The target is an EthD domain-containing protein.

Target sequence: MAGVKLIVMYPRPLDIDAFEKLYLEDHVPMAVEKLSGKTKFVATKVVATPDGTPPPFYRIAEVHFPSLEALQACAQSEGGKETVAHAVEISSGGTPVFLIGEEQVFVFGSKSLWDRLRACVAPQENSMAPSAVSHK

Starting minibinder: DEEIRRFIRSVRPVARASVRRLVRRGASERQTEQAVRALIQILVQWEAVGMPPAERAELQREGAELLREILREVRREMRRRRRR

The two are predicted to dock like this:
Amino acid sequence: MAGVKLIVMYPRPLDIDAFEKLYLEDHVPMAVEKLSGKTKFVATKVVATPDGTPPPFYRIAEVHFPSLEALQACAQSEGGKETVAHAVEISSGGTPVFLIGEEQVFVFGSKSLWDRLRACVAPQENSMAPSAVSHK
Amino acid sequence: DEEIRRFIRSVRPVARASVRRLVRRGASERQTEQAVRALIQILVQWEAVGMPPAERAELQREGAELLREILREVRREMRRRRRR
């Protein structure tokens, strides 16, 4: 059930307001429509670094897929190529970085997690997750 | 060989559409060339994953030829914009 994701990291744009408009009004709707086979699309705006220095990336997108095969099929599709082209077009700060990742999710504090762990013989092997809940 | 030709045929219209959008938005010739070069590089590198070295080299040569074709299109579109 662990999925894969395409990660797209946009360098800081030359004009932040112009980039945000293109990203939210044009790119995100295109990505939602044209990236076939995705299960989730997460758009993160980087707001700060802990030491206050400028972030190297401004927007980070994560496109989730049920398998590497689904991601590859999407990337090879006309919609996938078009969406990649548009990402490059709008990234005034430089070419976006594209990464393919395997996802591992660790969940804290869920009653359903506790119920599953109580049913399992070896619960400690399954409980090292941060506080995020992601399996629904 | 047939896979490589099919791939190039699929990328060409995407790259041409990208050039038209960038030029219409007022991008400079340099900005348009940089974007198209990046686009073709990304798509070629992704297609090359898992290819034998000889096939990868052929794909890279075909990608370079496509890039030269698209860069000529950029100059053509820039001339068209200037005449207006």
């Amino acid at each position: 059930m662990a999925g894969v994701k395409l990660i797209v990291m946009y360098p800081r744009p030359l004009d932040i307001d112009a980039f945000e408009k293109l990203y939210l009004e044009d790119h995100v709707p295109m990505a939602v429509e044209k990236l076939s086979g995705k299960t989730k699309f997460v758009a993160t705006k980087v707001v700060a670094t802990p030491d206050g220095t400028p972030p190297p990336f401004y927007r980070i997108a994560e496109v989730h897929f049920p398998s590497l095969e689904a991601l590859q099929a999407c990337a090879q599709s006309e919609g996938g190529k078009e969406t990649v082209a548009h990402a490059v077009e709008i990234s005034s700060g430089g070419t976006p970085v594209f990464l393919i990742g395997e996802e591992q999710v660790f969940v804290f504090g869920s009653k359903s997690l506790w119920d599953r762990l109580r049913a399992c013989v070896a619960p400690q092997e399954n409980s090292m997750a941060p506080s995020a809940v992601s399996h629904k | 060989d047939e896979e490589i030709r099919r791939f190039i045929r699929s990328v060409r219209p995407v790259a041409r559409a990208s050039v038209r959008r960038l030029v219409r938005r007022g991008a400079s010739e340099r900005q348009t060339e940089q974007a198209v070069r990046a686009l073709i590089q990304i798509l070629v590198q992704w297609e090359a994953v898992g290819m034998p070295p000889a096939e990868r080299a052929e794909l890279q040569r075909e990608g370079a030829e496509l890039l030269r074709e698209i860069l000529r299109e950029v100059r053509r579109e820039m001339r068209r914009r200037r005449r207006r």

Every structure here is a prediction, and every effect on binding is judged from the computed interface rather than measured.

We begin with four mutations in the binder: S10M, S18R, A38N and I42V. On its first helix, S10 grazes target K81 and S18 hydrogen-bonds to target E89; on its second, A38 rests on target T95 and I42 on target V84 and F98. The variant ranks far worse than the starting design, which remains our parent, the best design so far. No reliable complex is predicted, so we cannot assign the blame.

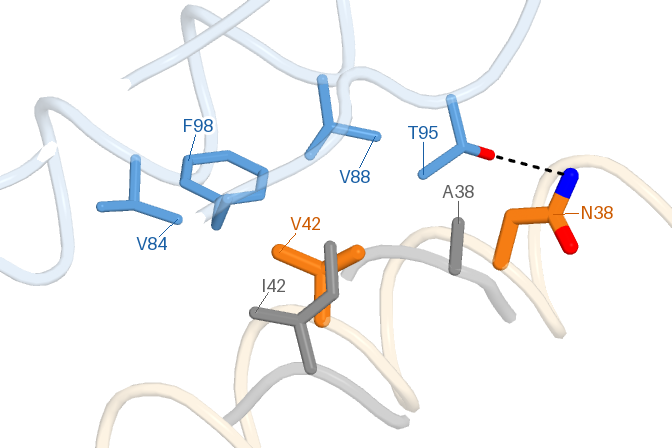
I42V and A38N, with old side chains in gray, new ones in orange, and target V84, V88, T95 and F98 in blue. The close-ups each come from a single predicted structure, whose polar contacts are dashed; the discussion ignores those that don't recur across predictions.

Step two is R21Q, at an arginine that forms a salt bridge with target E89. The predicted loss is large. Glutamine hardly reaches E89, and binder R25 loses its hydrogen bond to that residue's backbone. A long, positive side chain seems to matter here.

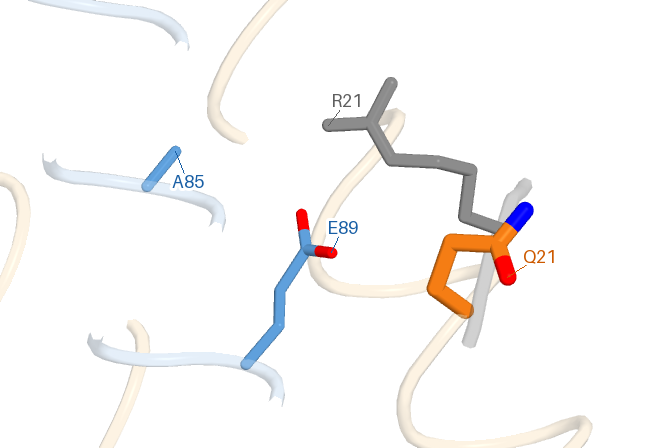
R21Q beside target A85 and E89.

Step three takes S18R alone, replacing the serine that hydrogen-bonds to target E89. It scores far below the parent. The arginine does pack against E89 and form a salt bridge, and binder R25 trades its backbone hydrogen bond for a salt bridge there too, but binder F7 leaves target K81. Perhaps the extra bulk unseats the first helix.

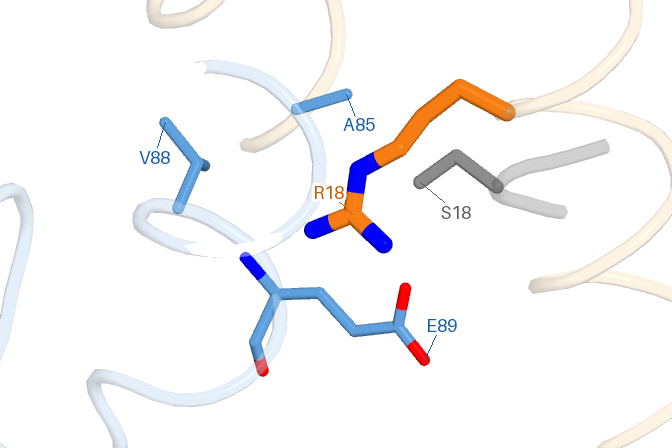
S18R near target A85, V88 and E89.

Step four combines R21Q, A38V, L39G and E47D. In the parent, R21 pairs with target E89, A38 meets target T95, L39 covers target V84 and A85, and E47 brushes target Q76. The set is predicted to be very damaging, and no dependable pose emerges. R21Q is already costly alone, and glycine at 39 probably adds to that by removing a hydrophobic contact and loosening the helix.

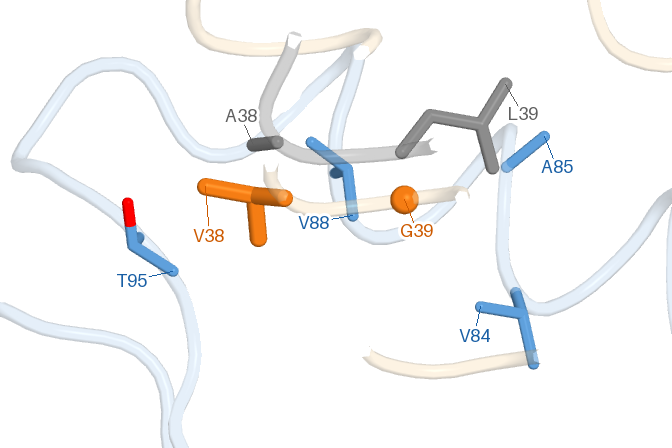
A38V and L39G with target V84, A85, V88 and T95.

Next come R25V, L39K, I42L and L43Y. R25 hydrogen-bonds to the backbone of target E89, while L39, I42 and L43 surround target V84, also touching target A85, F98 and K81, respectively. This variant ranks far worse and cannot be placed with confidence. Lysine's charge in a hydrophobic patch is a plausible cause, though it is not isolated.

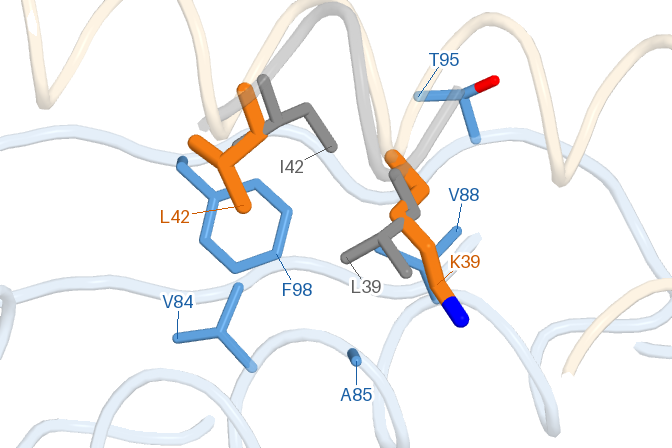
I42L and L39K among target V84, A85, V88, T95 and F98.

Step six, V14G, changes a first-helix valine that lies against target K81. The mutation is predicted to be severely harmful, leaving the binder's position uncertain. Glycine has no side chain to lay along the lysine and favors helices poorly; either could explain the result.

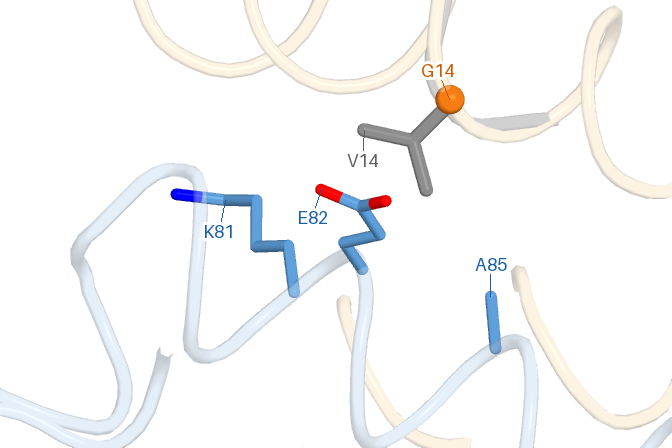
V14G laid onto the parent's pose, near target K81, E82 and A85.

Step seven is W46F, on the second helix, where tryptophan sits among target L6, L71, A75 and I100. It ranks better and becomes the parent. Phenylalanine keeps target L6, A75 and I100, gives up L71 and picks up F98. The smaller ring may fit this hydrophobic pocket more comfortably.

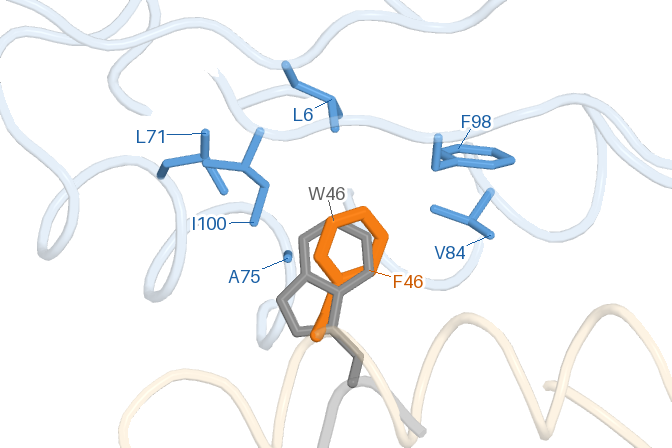
W46F among target L6, L71, A75, V84, F98 and I100.

On that parent, step eight makes E65G, at a third-helix position with no lasting target contact. It is predicted to be harmless, and the parent stays. Glycine makes no steady contact either, which suggests that the interface depends little on this side chain.

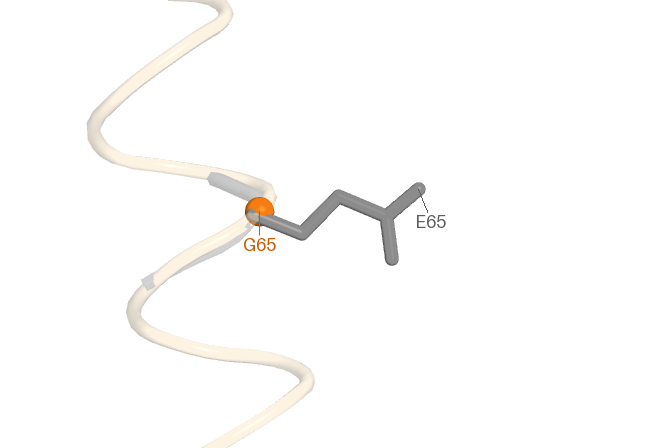
E65G, with no target residue near enough to draw.

Step nine brings V14Q, R21N, F46V and V49M. V14 leans on target K81, R21 pairs with target E89, and F46 occupies the pocket. V49, in the loop after the second helix, touches target L68 and makes a backbone hydrogen bond with target Q72. The result is a large predicted loss.

The binder shifts. Q14 packs against and hydrogen-bonds to target K81, but binder F7, S10 and V11 lose that lysine, and N21 has no steady partner. V46 moves to target L68 and Q72, and M49 lies on target L68 and E102. New contacts from binder Q34, A35 and A38 do not compensate. Losing both the ring and the salt bridge plausibly lets the binder slide.

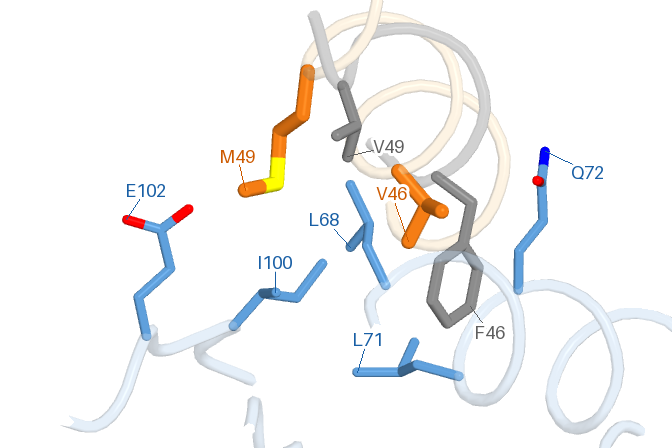
F46V and V49M, with the old binder laid onto the new pose, near target L68, L71, Q72, I100 and E102.

Step ten makes V11P, A38E, L43V and V49K. V11 touches target K81, A38 target T95, L43 target K81 and V84, and V49 target L68 and Q72. The variant scores far below the parent, with no trustworthy placement. Proline within a helix is a natural suspect, but the other mutations may contribute.

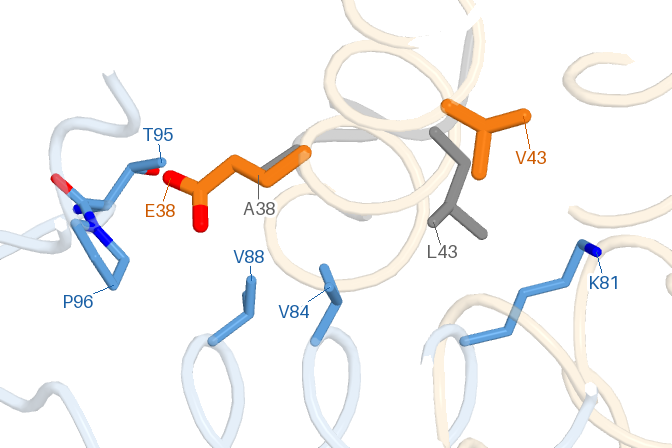
L43V and A38E laid onto the parent's pose, near target K81, V84, V88, T95 and P96.

Step eleven is R25G. In this parent, R25 only skims target E89 and I90. The ranking is essentially unchanged, and the parent keeps its arginine. Glycine has no steady contact, so that light touch apparently adds little.

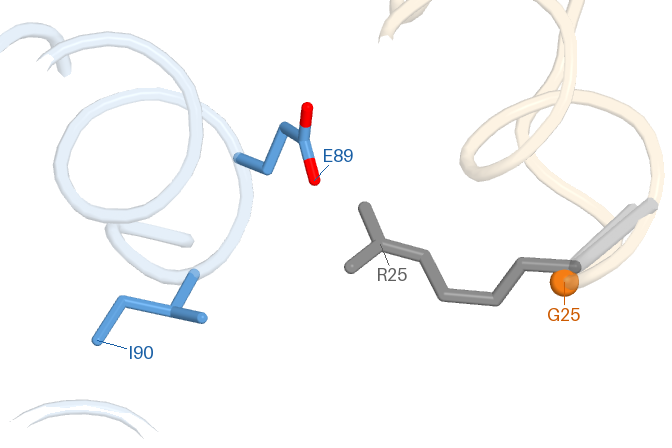
R25G beside target E89 and I90.

In step twelve, V49N replaces the loop valine that contacts target L68 and Q72. It is predicted to be tolerated, but is not carried forward. Asparagine merely grazes Q72, suggesting that valine's contacts are dispensable.

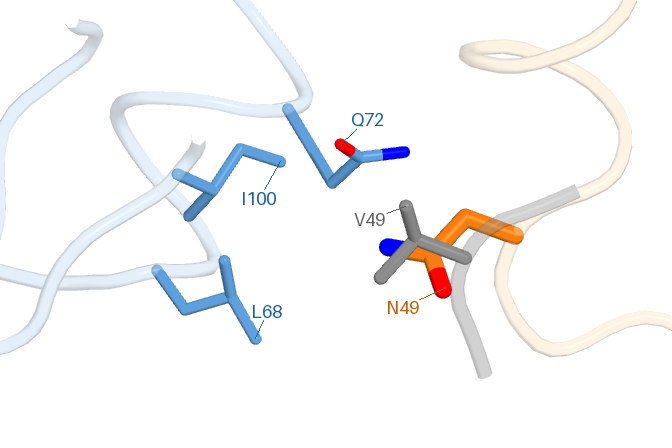
V49N near target L68, Q72 and I100.

Step thirteen combines V11A, P13R, V14T and V49R. V11 and V14 lie against target K81, P13 has no steady partner, and V49 contacts target L68 and Q72. This is a predicted gain, and all four mutations enter the parent.

A11 now only brushes target K81, while T14 preserves the packing there. R13 forms a salt bridge with target E78, and R49 hydrogen-bonds to target Q72 while lying against it and target I100. Binder S10 gains a hydrogen bond to E78 and packing on K81, and binder R21 adds packing on target E89. The new polar contacts may help, as may removing a proline from the helix, but no single mutation can take the credit.

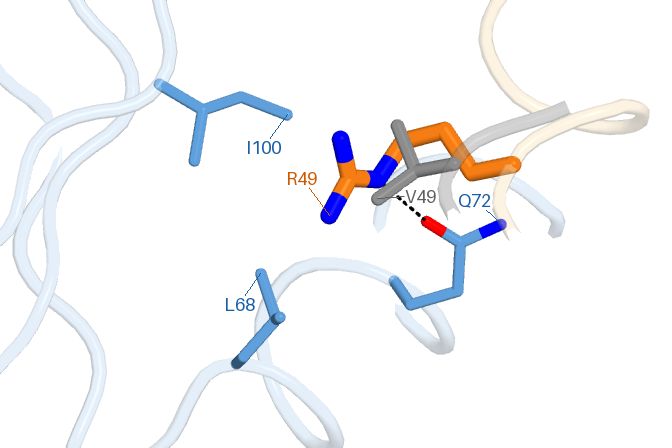
V49R with target L68, Q72 and I100.

Step fourteen makes R21L, L39N, L43F and F46L. R21 pairs with target E89, L39 and L43 flank target V84, and F46 fills the pocket, with a backbone hydrogen bond to target Q72. The variant ranks far worse, and no convincing complex forms. Removing a charge pair while reshaping the hydrophobic face probably takes away too much support.

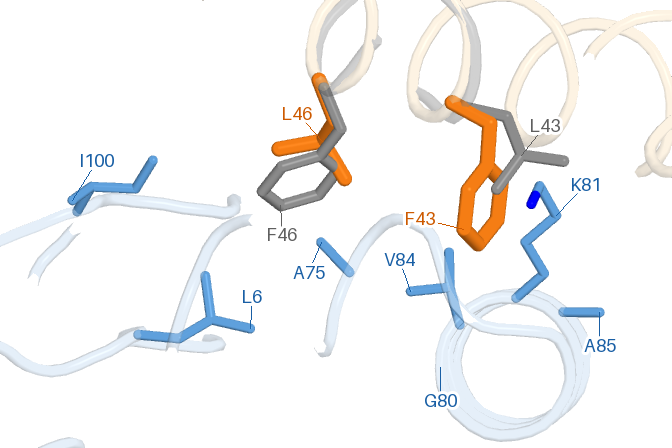
F46L and L43F laid onto the parent's pose, near target L6, A75, K81, V84 and I100.

Step fifteen returns to S18R on the current parent, where serine still hydrogen-bonds to target E89. It is predicted to be strongly damaging. Arginine packs on target A85 and E89 and makes its salt bridge. Binder R49 gains target L68 but loses its hydrogen bond to target Q72, and binder L39 leaves target V84. In both parents, then, the larger residue seems to gain local contacts at the expense of others.

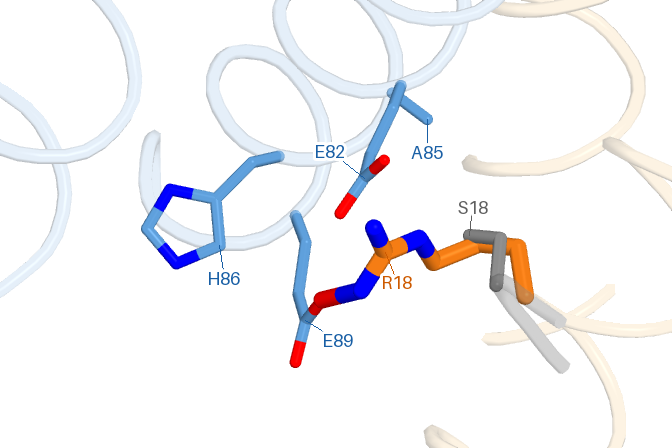
S18R among target E82, A85, H86 and E89.

Step sixteen is R49L, at the arginine that hydrogen-bonds to target Q72 and packs on it and I100. It scores about level with the parent, which stays. Leucine keeps the packing without the hydrogen bond. Binder F46 switches its backbone hydrogen bond from target Q72 to Q76, and binder E47 loses its bond to Q76. A charge at 49 appears unnecessary.

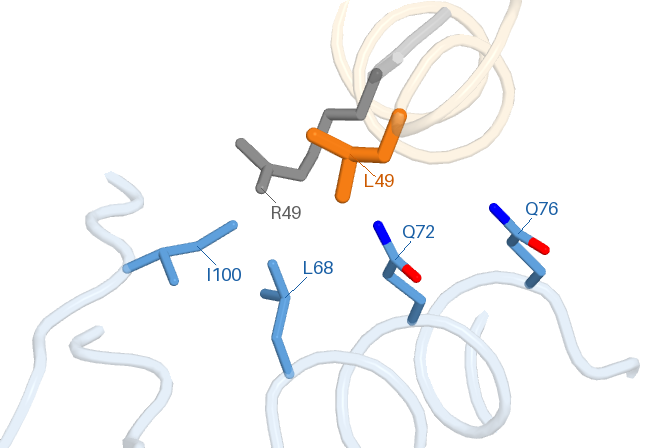
R49L near target L68, Q72, Q76 and I100.

Step seventeen, I42D, changes the isoleucine resting on target V84 and F98. We get a large predicted loss and no reliable pose. The likely reason is the cost of burying a negative charge against nonpolar side chains.

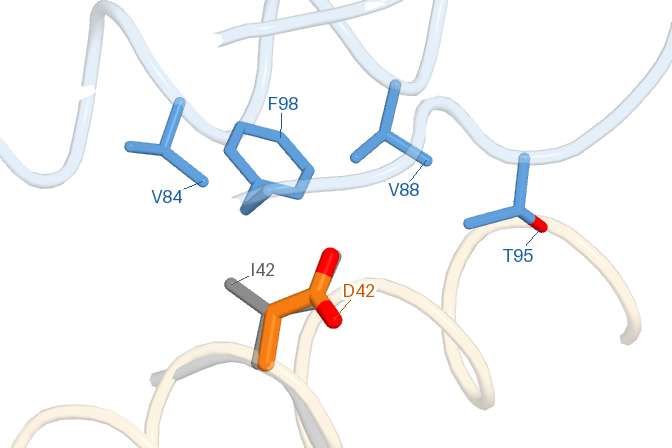
I42D with target V84, V88, T95 and F98.

Step eighteen is R13Y, at the arginine paired with target E78. The ranking hardly moves, and R13 stays. Tyrosine makes only glancing contact with E78, so the salt bridge seems unlikely to explain the gain in step thirteen by itself.

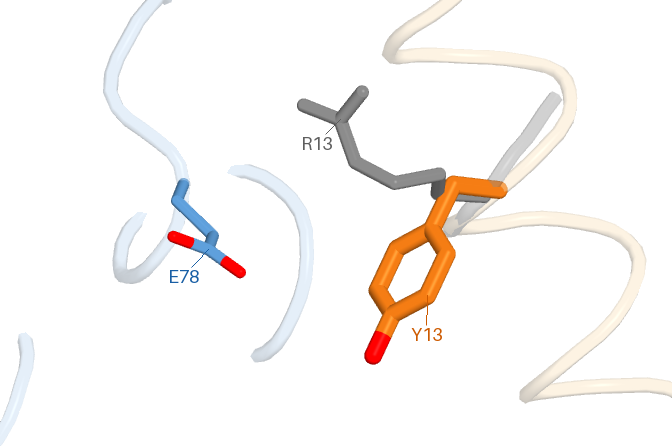
R13Y beside target E78.

The best design overall is therefore the one from step thirteen. It carries V11A, P13R, V14T, W46F and V49R, ranks far better than the start, and has a confidently predicted interface.

Its sequence is: DEEIRRFIRSARRTARASVRRLVRRGASERQTEQAVRALIQILVQFEARGMPPAERAELQREGAELLREILREVRREMRRRRRR

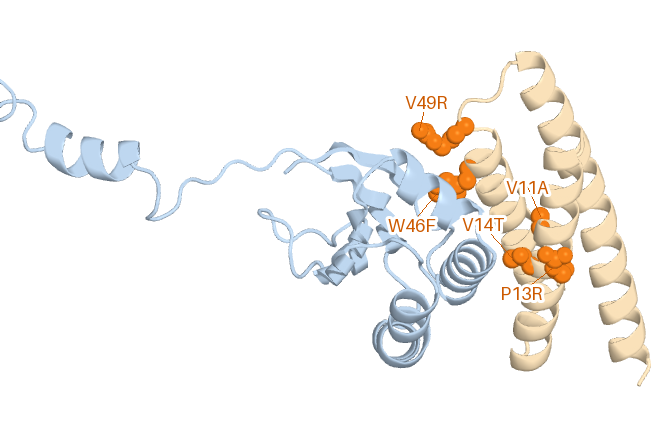
The final complex, with the target in pale blue, the binder in pale orange, and side chains that differ from the start as orange spheres.

So what does this target want? The predictions favor a hydrophobic face on the binder's second helix: L39, I42 and L43 around target V84, and an aromatic ring at 46, phenylalanine rather than tryptophan, against target L6, A75, F98 and I100. On the first helix, they favor a small hydrogen-bonding serine at 18 and a positive arginine at 21, both facing target E89, with a compact side chain such as valine or threonine at 14 against target K81. Binder positions 13, 25, 49 and 65 tolerate the single substitutions tried.

The predictions argue against glycine at 14, a neutral replacement for arginine at 21, and charge in the hydrophobic face, most clearly at 42. They also disfavor a bulky arginine at 18, even though it adds a salt bridge.